The starting design is a 124-residue nanobody modelled against a bacterial glutaredoxin. Its CDR1 and CDR2 meet two of the target's surface loops, while its long CDR3 stretches across the neighbouring surface.

Target sequence: MATVEIYASPYCGYCHRAKRLLQDRNIPFEEIDVVMDPKRRQEMVQRAGGAQTVPQVFINGRHIGGSDQLAELDRAGRLQALLDTPENAAGADPA

Starting binder: EVQLVESGGGVVQPGGSLRLSCAASGFTFEFMYMYWYRQAAGIERELIASISVRGRANYVDSVKGRFTISRDNSENTMYLQMNSLRAEDTGLYYCAAILVVPAPGHQNLVNQYWGQGTLVTVSS

Binder Tyr33 lies against target Pro10, Val35 and Met36, and binder Tyr35 hydrogen-bonds to the backbone of target Val35. CDR3 pairs its backbone with the target's at Tyr11, Gly13, Tyr14, Gln52 and Val54. Numbering is sequential along each chain, with no antibody scheme. All structures and outcomes here are computed predictions, and none comes from an experiment.

## Position 52

Is S52W expected to bind the target less well than the starting design? Yes, weaker binding is predicted, so the start remains the current lead. Binder Ser52 in CDR2 only grazes target Met36, and the tryptophan mutant cannot be placed reliably. There may be too little room for a double ring.

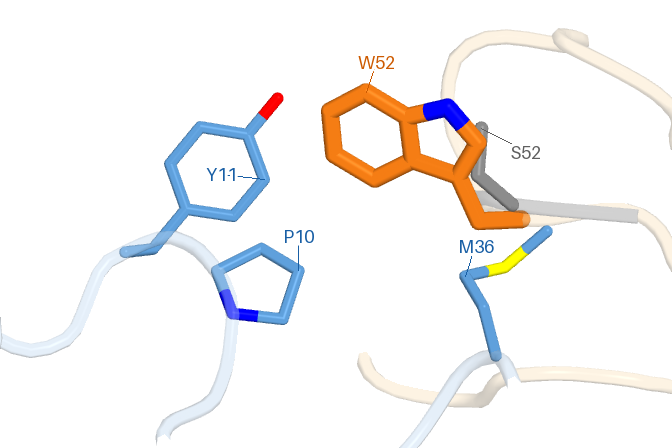
S52W is overlaid on the earlier pose near target Pro10, Tyr11 and Met36, with the old side chain gray, the new one orange and target residues blue. These views use one predicted model apiece and draw its polar contacts as dashes; the text goes by what most predictions agree on, which may be fewer bonds.

## Positions 33 and 56

Is Y33D/R56S a neutral change? No, it is predicted to be highly detrimental. Binder Tyr33 covers target Pro10, Val35 and Met36, whereas binder Arg56 only brushes that methionine. The mutant finds no convincing pose. A charge on this nonpolar patch is a plausible cause, though neither mutation is tested alone.

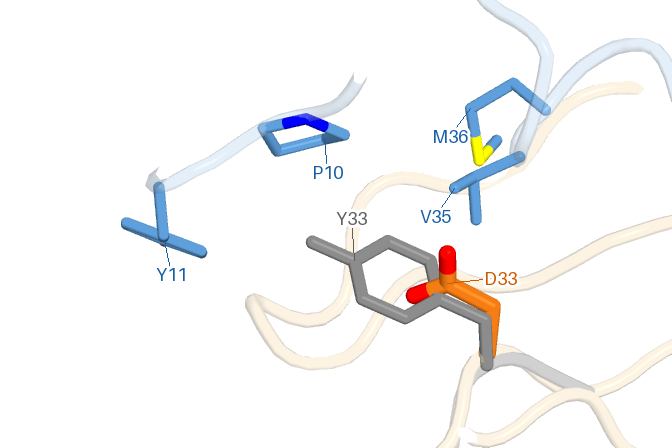
Y33D is overlaid on the earlier pose beside target Pro10, Tyr11, Val35 and Met36.

## Positions 53 and 104

How does V53I/P104V change binding? It boosts predicted binding, and the mutant becomes the current lead. Binder Ile53 rests on target Tyr11, as valine did. Binder Val104 only skims target Tyr14, where proline made a backbone hydrogen bond, and binder Val100 leaves target Val35. Isoleucine may cover the ring better, but the contacts do not explain the gain or assign it to either mutation.

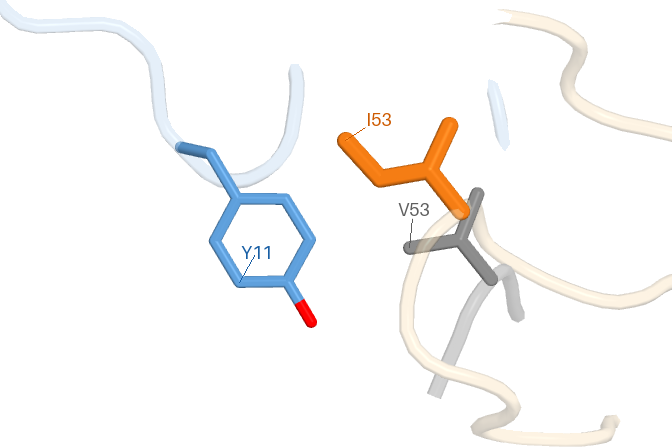
V53I is shown beside target Tyr11.

## Positions 107 and 108

Is the nanobody predicted to be a worse binder after Q107T/N108A? No, it is predicted to bind about the same, and the current lead stays. Binder Thr107 lacks glutamine's hydrogen bonds to target Ser9 and Tyr11, but still touches target Cys12 and pairs with the backbone of target Val54. Binder residue 108 stays marginal either way. The glutamine's side-chain bonds therefore seem dispensable here.

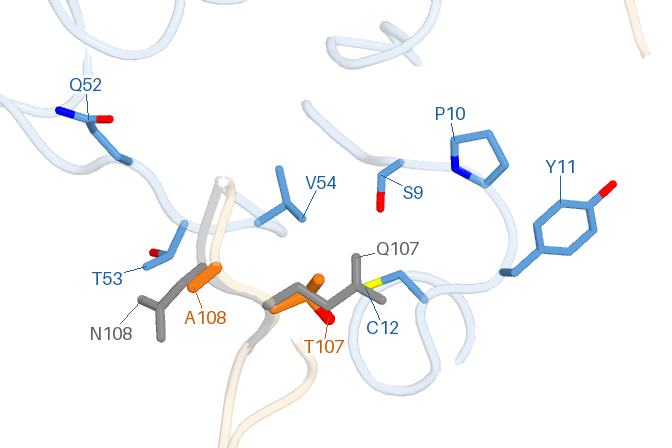
Q107T/N108A is shown with target Ser9 to Cys12 and Gln52 to Val54.

## Position 52 again

Would you expect S52M to destabilise the complex? Yes, severe destabilisation is predicted. In the current lead, binder Ser52 sits against target Met36, and methionine in its place leaves no dependable pose. Since both a flexible chain and a rigid ring fare poorly, size is the likely problem.

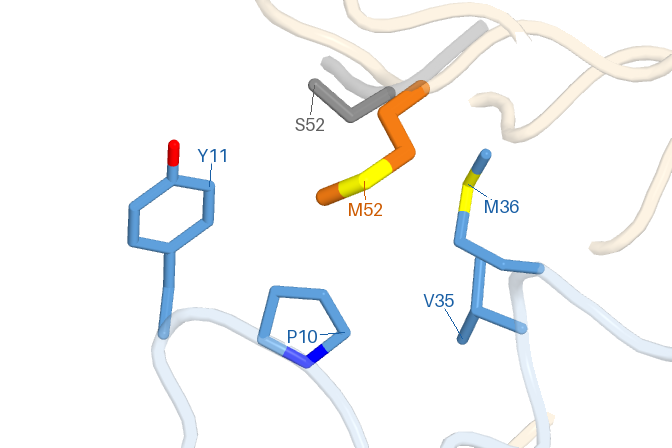
S52M is shown among target Pro10, Tyr11, Val35 and Met36.

## Positions 107 and 108 again

Is Q107I/N108Y expected to bind less well than the current lead? Yes, far weaker binding is predicted. Isoleucine cannot reproduce the side-chain bonds of binder Gln107 to target Ser9 and Tyr11, and tyrosine adds bulk where asparagine hardly reached target Gln52 and Thr53. No clear pose emerges. Because the threonine mutant tolerates losing those bonds, shape or greasiness may matter more.

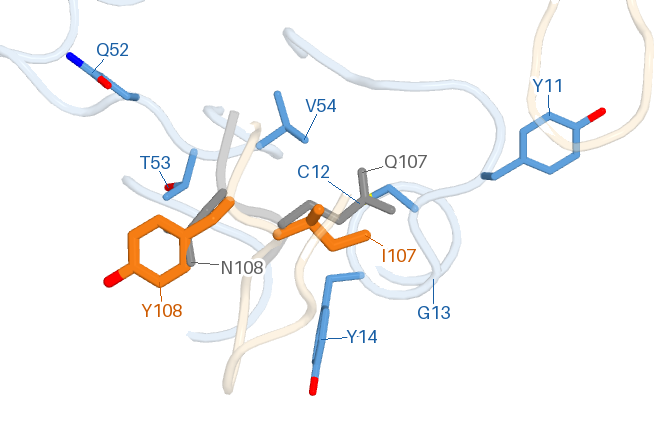
Q107I/N108Y is shown with target Tyr11 to Tyr14 and Gln52 to Val54.

## Position 35

Is Y35F neutral for binding? No, it is predicted to be detrimental. Binder Tyr35 hydrogen-bonds to the backbone of target Val35 and leans on target Pro38. Phenylalanine simply rests against that valine. As only a hydroxyl is removed, the lost bond probably accounts for the decline.

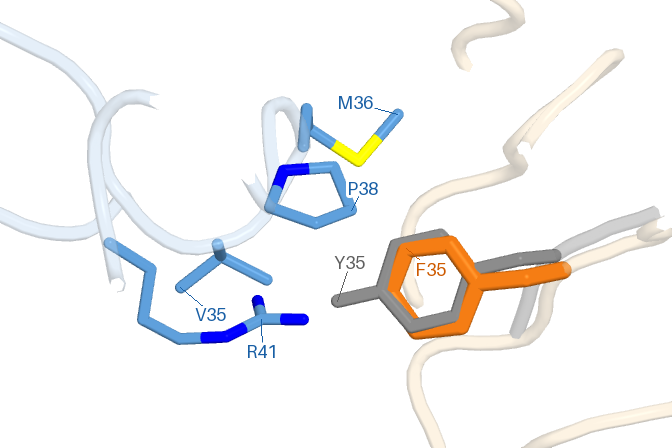
Y35F is shown near target Val35, Met36, Pro38 and Arg41.

## Positions 98 and 105

What does I98Y/G105F do to binding? It sharply erodes predicted binding. In the current lead, binder Ile98 fits against target Val35 and Arg41, and the backbone of binder Gly105 bonds to target Tyr14. With two new rings in CDR3, the pose becomes uncertain. Either could crowd the interface or distort the loop.

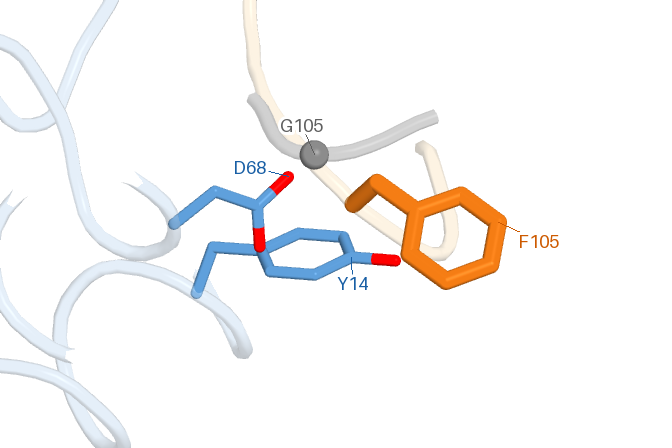
G105F is overlaid on the earlier pose near target Tyr14 and Asp68.

## Position 54

Is R54F expected to make a worse binder than the current lead? Yes, it is predicted to bind worse. Both side chains lie against target Tyr11, but elsewhere binder Tyr33 loses a hydrogen bond to the backbone of target Pro10. Pairing two aromatic rings is no automatic gain, and here it may disturb the neighbouring fit.

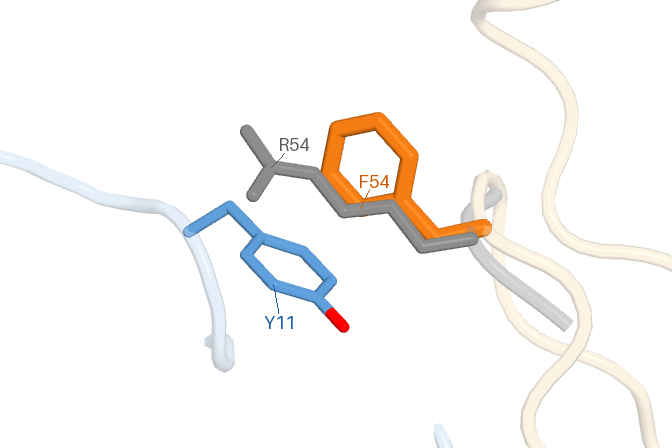
R54F is shown beside target Tyr11.

## Position 33

Would you expect Y33E to unsettle the complex? Yes, the modelled complex is greatly destabilised. Binder Tyr33 offers both a hydrogen bond to target Pro10 and a broad face to target Pro10, Val35 and Met36. Glutamate yields no trustworthy pose. This single mutation supports the inference that the patch suits a ring much better than an acid.

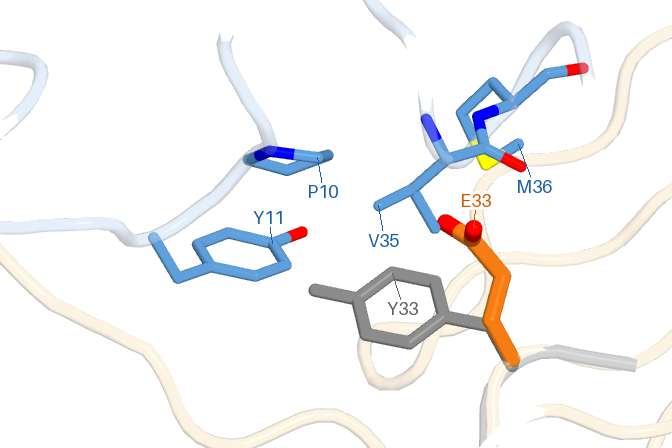
Y33E is overlaid on the earlier pose beside target Pro10, Tyr11, Val35 and Met36.

## Position 106

Is weaker binding expected from H106Q? Yes, weaker binding is predicted. Glutamine touches target Thr53 just as histidine does. Elsewhere CDR3 gains contacts with target Val35 and Tyr11, but the hydrogen bonds from binder Tyr33 to target Pro10 and from binder Gly105 to target Tyr14 disappear. The exchange seems unfavorable.

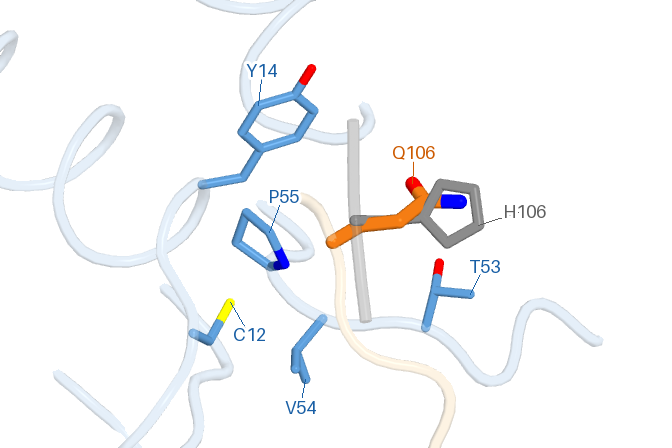
H106Q is shown with target Cys12, Tyr14, Thr53, Val54 and Pro55.

## Positions 58 and 107

Is N58P/Q107L a neutral pair? No, it is predicted to be very harmful. Binder Asn58 meets target Met36, and binder Gln107 reaches target Ser9 and Tyr11, but the mutant has no well-defined placement. Proline might strain the CDR2 backbone, or leucine might suit the polar site poorly.

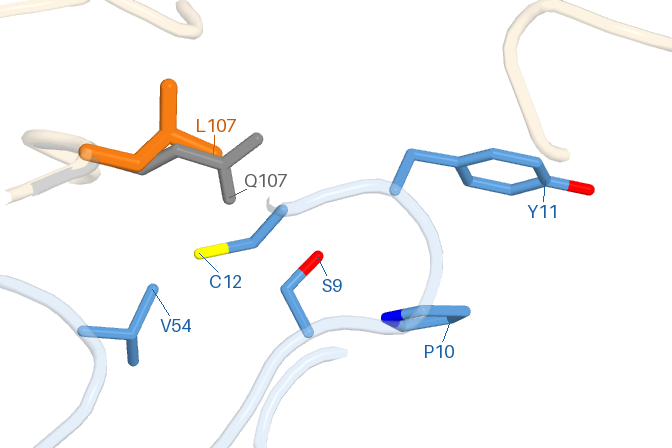
Q107L is shown with target Ser9 to Cys12 and Val54.

## Positions 105 and 109

How does G105T/L109N affect binding? It improves predicted binding and becomes the current lead. Binder Thr105 has no lasting contact, where glycine bonded to target Tyr14. Binder Asn109 gives up leucine's packing against target Arg41 and Val54 and its backbone bond to target Gln52.

The pose shifts, however. Binder His106 now lies against target Tyr14 and hydrogen-bonds to target Asp68, and binder Val100 meets target Ser9, while some contacts with target Pro10 and Met36 lapse. The benefit probably comes from this rearrangement.

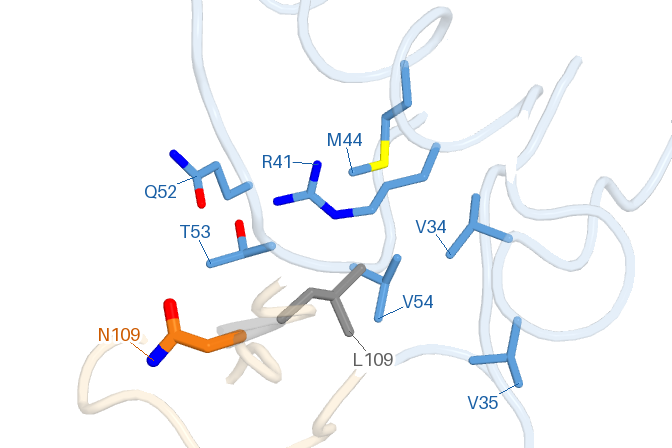
L109N is shown near target Val34, Arg41, Gln52, Thr53 and Val54.

## Position 105

Is the binder expected to be worse after the reversion T105G? No, it is predicted to bind better, and this mutant becomes the current lead. Threonine had no stable partner and glycine scarcely reaches target Asp68, so contacts explain little; glycine's flexibility may ease the loop. With binder Gly105 restored, L109N stands alone as the advantage over the V53I/P104V design.

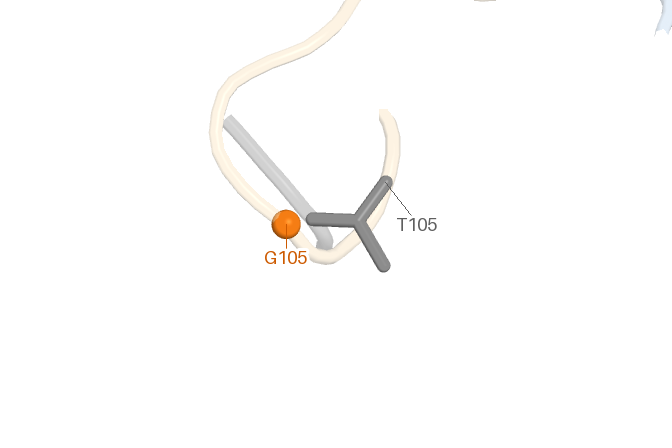
T105G is shown with no target residue near enough to draw.

## Positions 105 and 108

Should G105H/N108P destabilise the complex? Yes, a less stable complex is predicted. Binder Pro108 retains a backbone contact with target Val54, and binder His105 just brushes target Tyr14. Binder Gln107 gains contacts, but binder His106 loses target Tyr14 and its bond to Asp68, and binder Val100 leaves target Ser9. These losses may outweigh the gains.

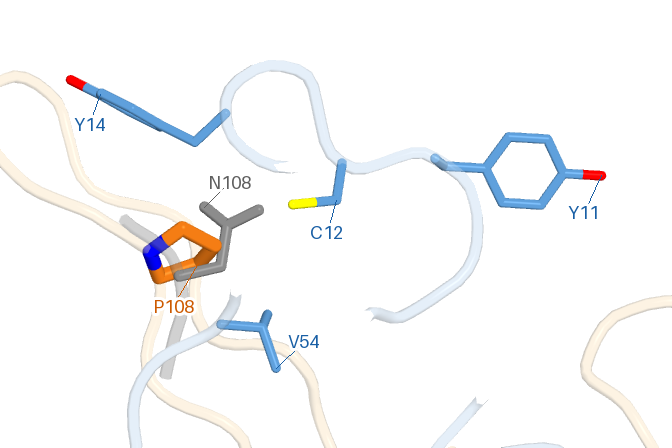
N108P is shown with target Tyr11, Cys12, Tyr14 and Val54.

## Back to positions 107 and 108

Would Q107I/N108E be expected to bind less well than the current lead? Yes, much weaker binding is predicted. Binder Ile107 touches target Tyr14 and Thr53 but lacks glutamine's hydrogen bond to the latter. Binder Glu108 keeps the backbone bond to target Val54 and adds a bond to target Ser9. Meanwhile binder Val100 loses that serine and binder His106 parts from target Asp68, which may be the greater cost.

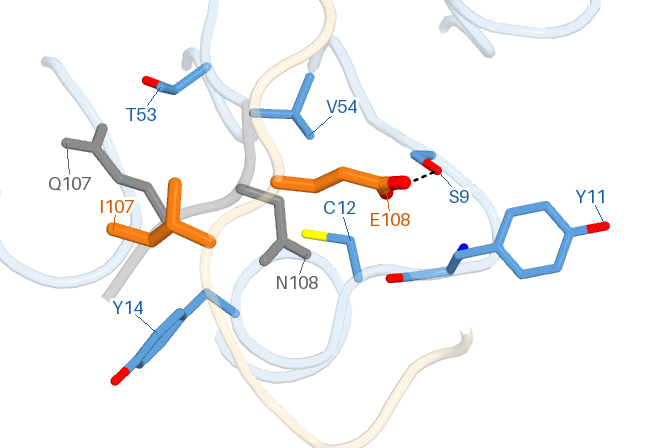
Q107I/N108E is shown near target Ser9, Tyr14, Thr53 and Val54.

## Position 106 again

Is H106G neutral as far as binding goes? No, a large loss is predicted. Binder His106 supplies a ring against target Tyr14 and a hydrogen bond to target Asp68. Glycine has no side chain for either job, and the mutant settles into no reliable pose, suggesting that histidine anchors the loop.

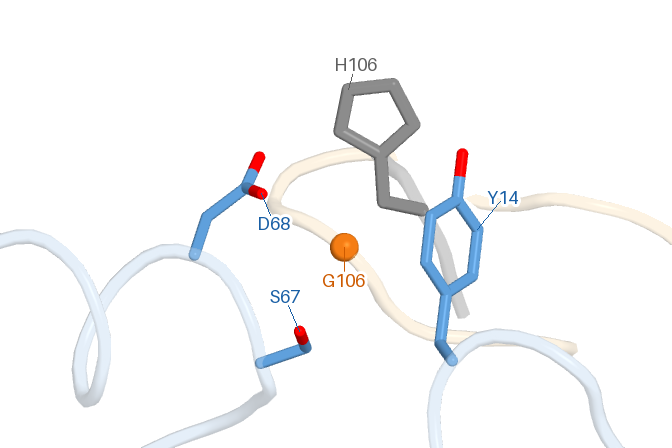
H106G is shown beside target Tyr14, Ser67 and Asp68.

## Positions 98 and 109

What happens to binding with I98L/N109I? Predicted binding falls steeply. Binder Leu98 keeps target Val35 and adds target Arg41. Binder Ile109 also meets that arginine and bonds to the backbone of target Gln52, much as leucine once did. The pose shifts, earlier CDR3 contacts return, and binder His106 loses its hold on target Tyr14 and Asp68. A hydrophobic residue at 109 may encourage the older arrangement, though I98L could contribute.

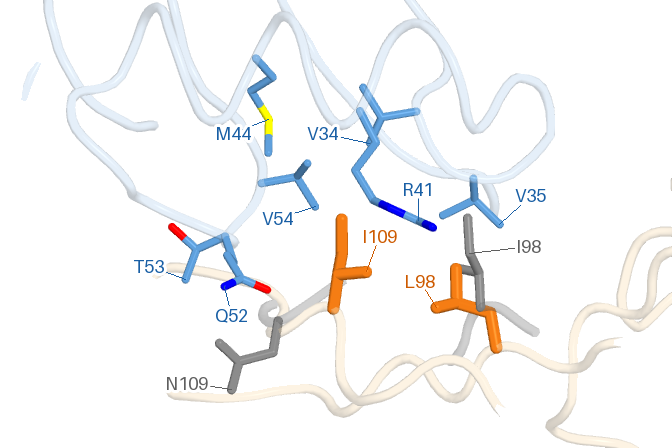
I98L/N109I is shown near target Val35, Arg41, Gln52 and Val54.

## Positions 33 and 111

Is Y33F/N111P expected to bind worse than the current lead? Yes, it is predicted to bind far worse. Binder Tyr33 rests on target Pro10 and Val35, while binder Asn111 only grazes target Arg41. The mutant cannot be positioned with any certainty, so the missing hydroxyl and a proline-constrained CDR3 both remain possible causes.

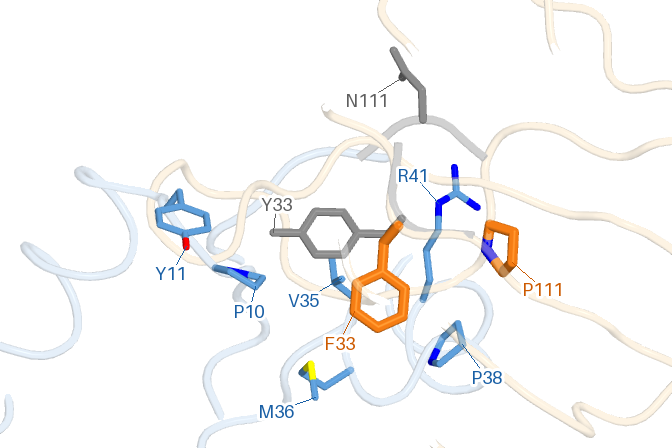
Y33F/N111P is overlaid on the earlier pose near target Pro10, Val35, Met36 and Arg41.

## What the target wants

The best design in the series carries V53I/P104V/L109N. Its predicted binding is far better than the start's, and its interface is modelled with confidence.

Final binder: EVQLVESGGGVVQPGGSLRLSCAASGFTFEFMYMYWYRQAAGIERELIASISIRGRANYVDSVKGRFTISRDNSENTMYLQMNSLRAEDTGLYYCAAILVVPAVGHQNNVNQYWGQGTLVTVSS

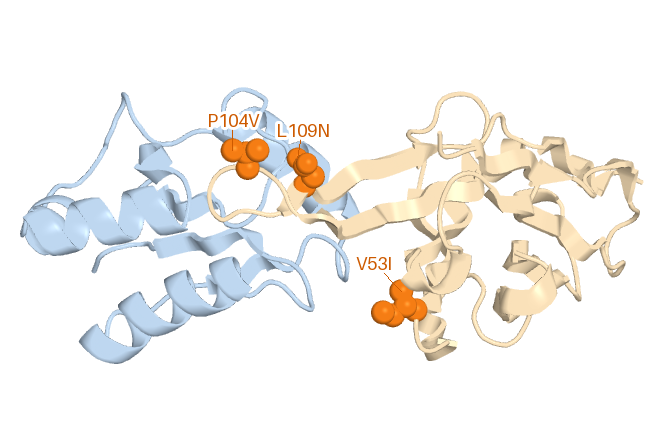
The whole final complex shows the target in pale blue, the binder in pale orange and side chains that differ from the start as orange spheres.

The predictions favor tyrosines at binder positions 33 and 35, one covering target Pro10 and Val35 and the other bonding to that valine's backbone. Aliphatic side chains surround them, with binder Leu47 on target Pro38, binder Ile53 on target Tyr11 and binder Ile98 on target Val35. In the binder's CDR2, the predictions favor a small Ser52, and Arg54 over phenylalanine.

In CDR3, they favor a flexible Gly105, a polar residue at 107, and His106 against target Tyr14 and Asp68. They also favor a polar Asn109, in an arrangement where binder Val110 takes over the packing against target Arg41 and Val54, and the backbones of binder Asn108 and Val110 pair with target Val54 and Gln52.

On the binder, the predictions argue against acids at 33, bulk at 52, removing the hydroxyl at 35 and replacing His106. Hydrophobic residues at 107 also look unfavorable, although that evidence comes only from paired mutations.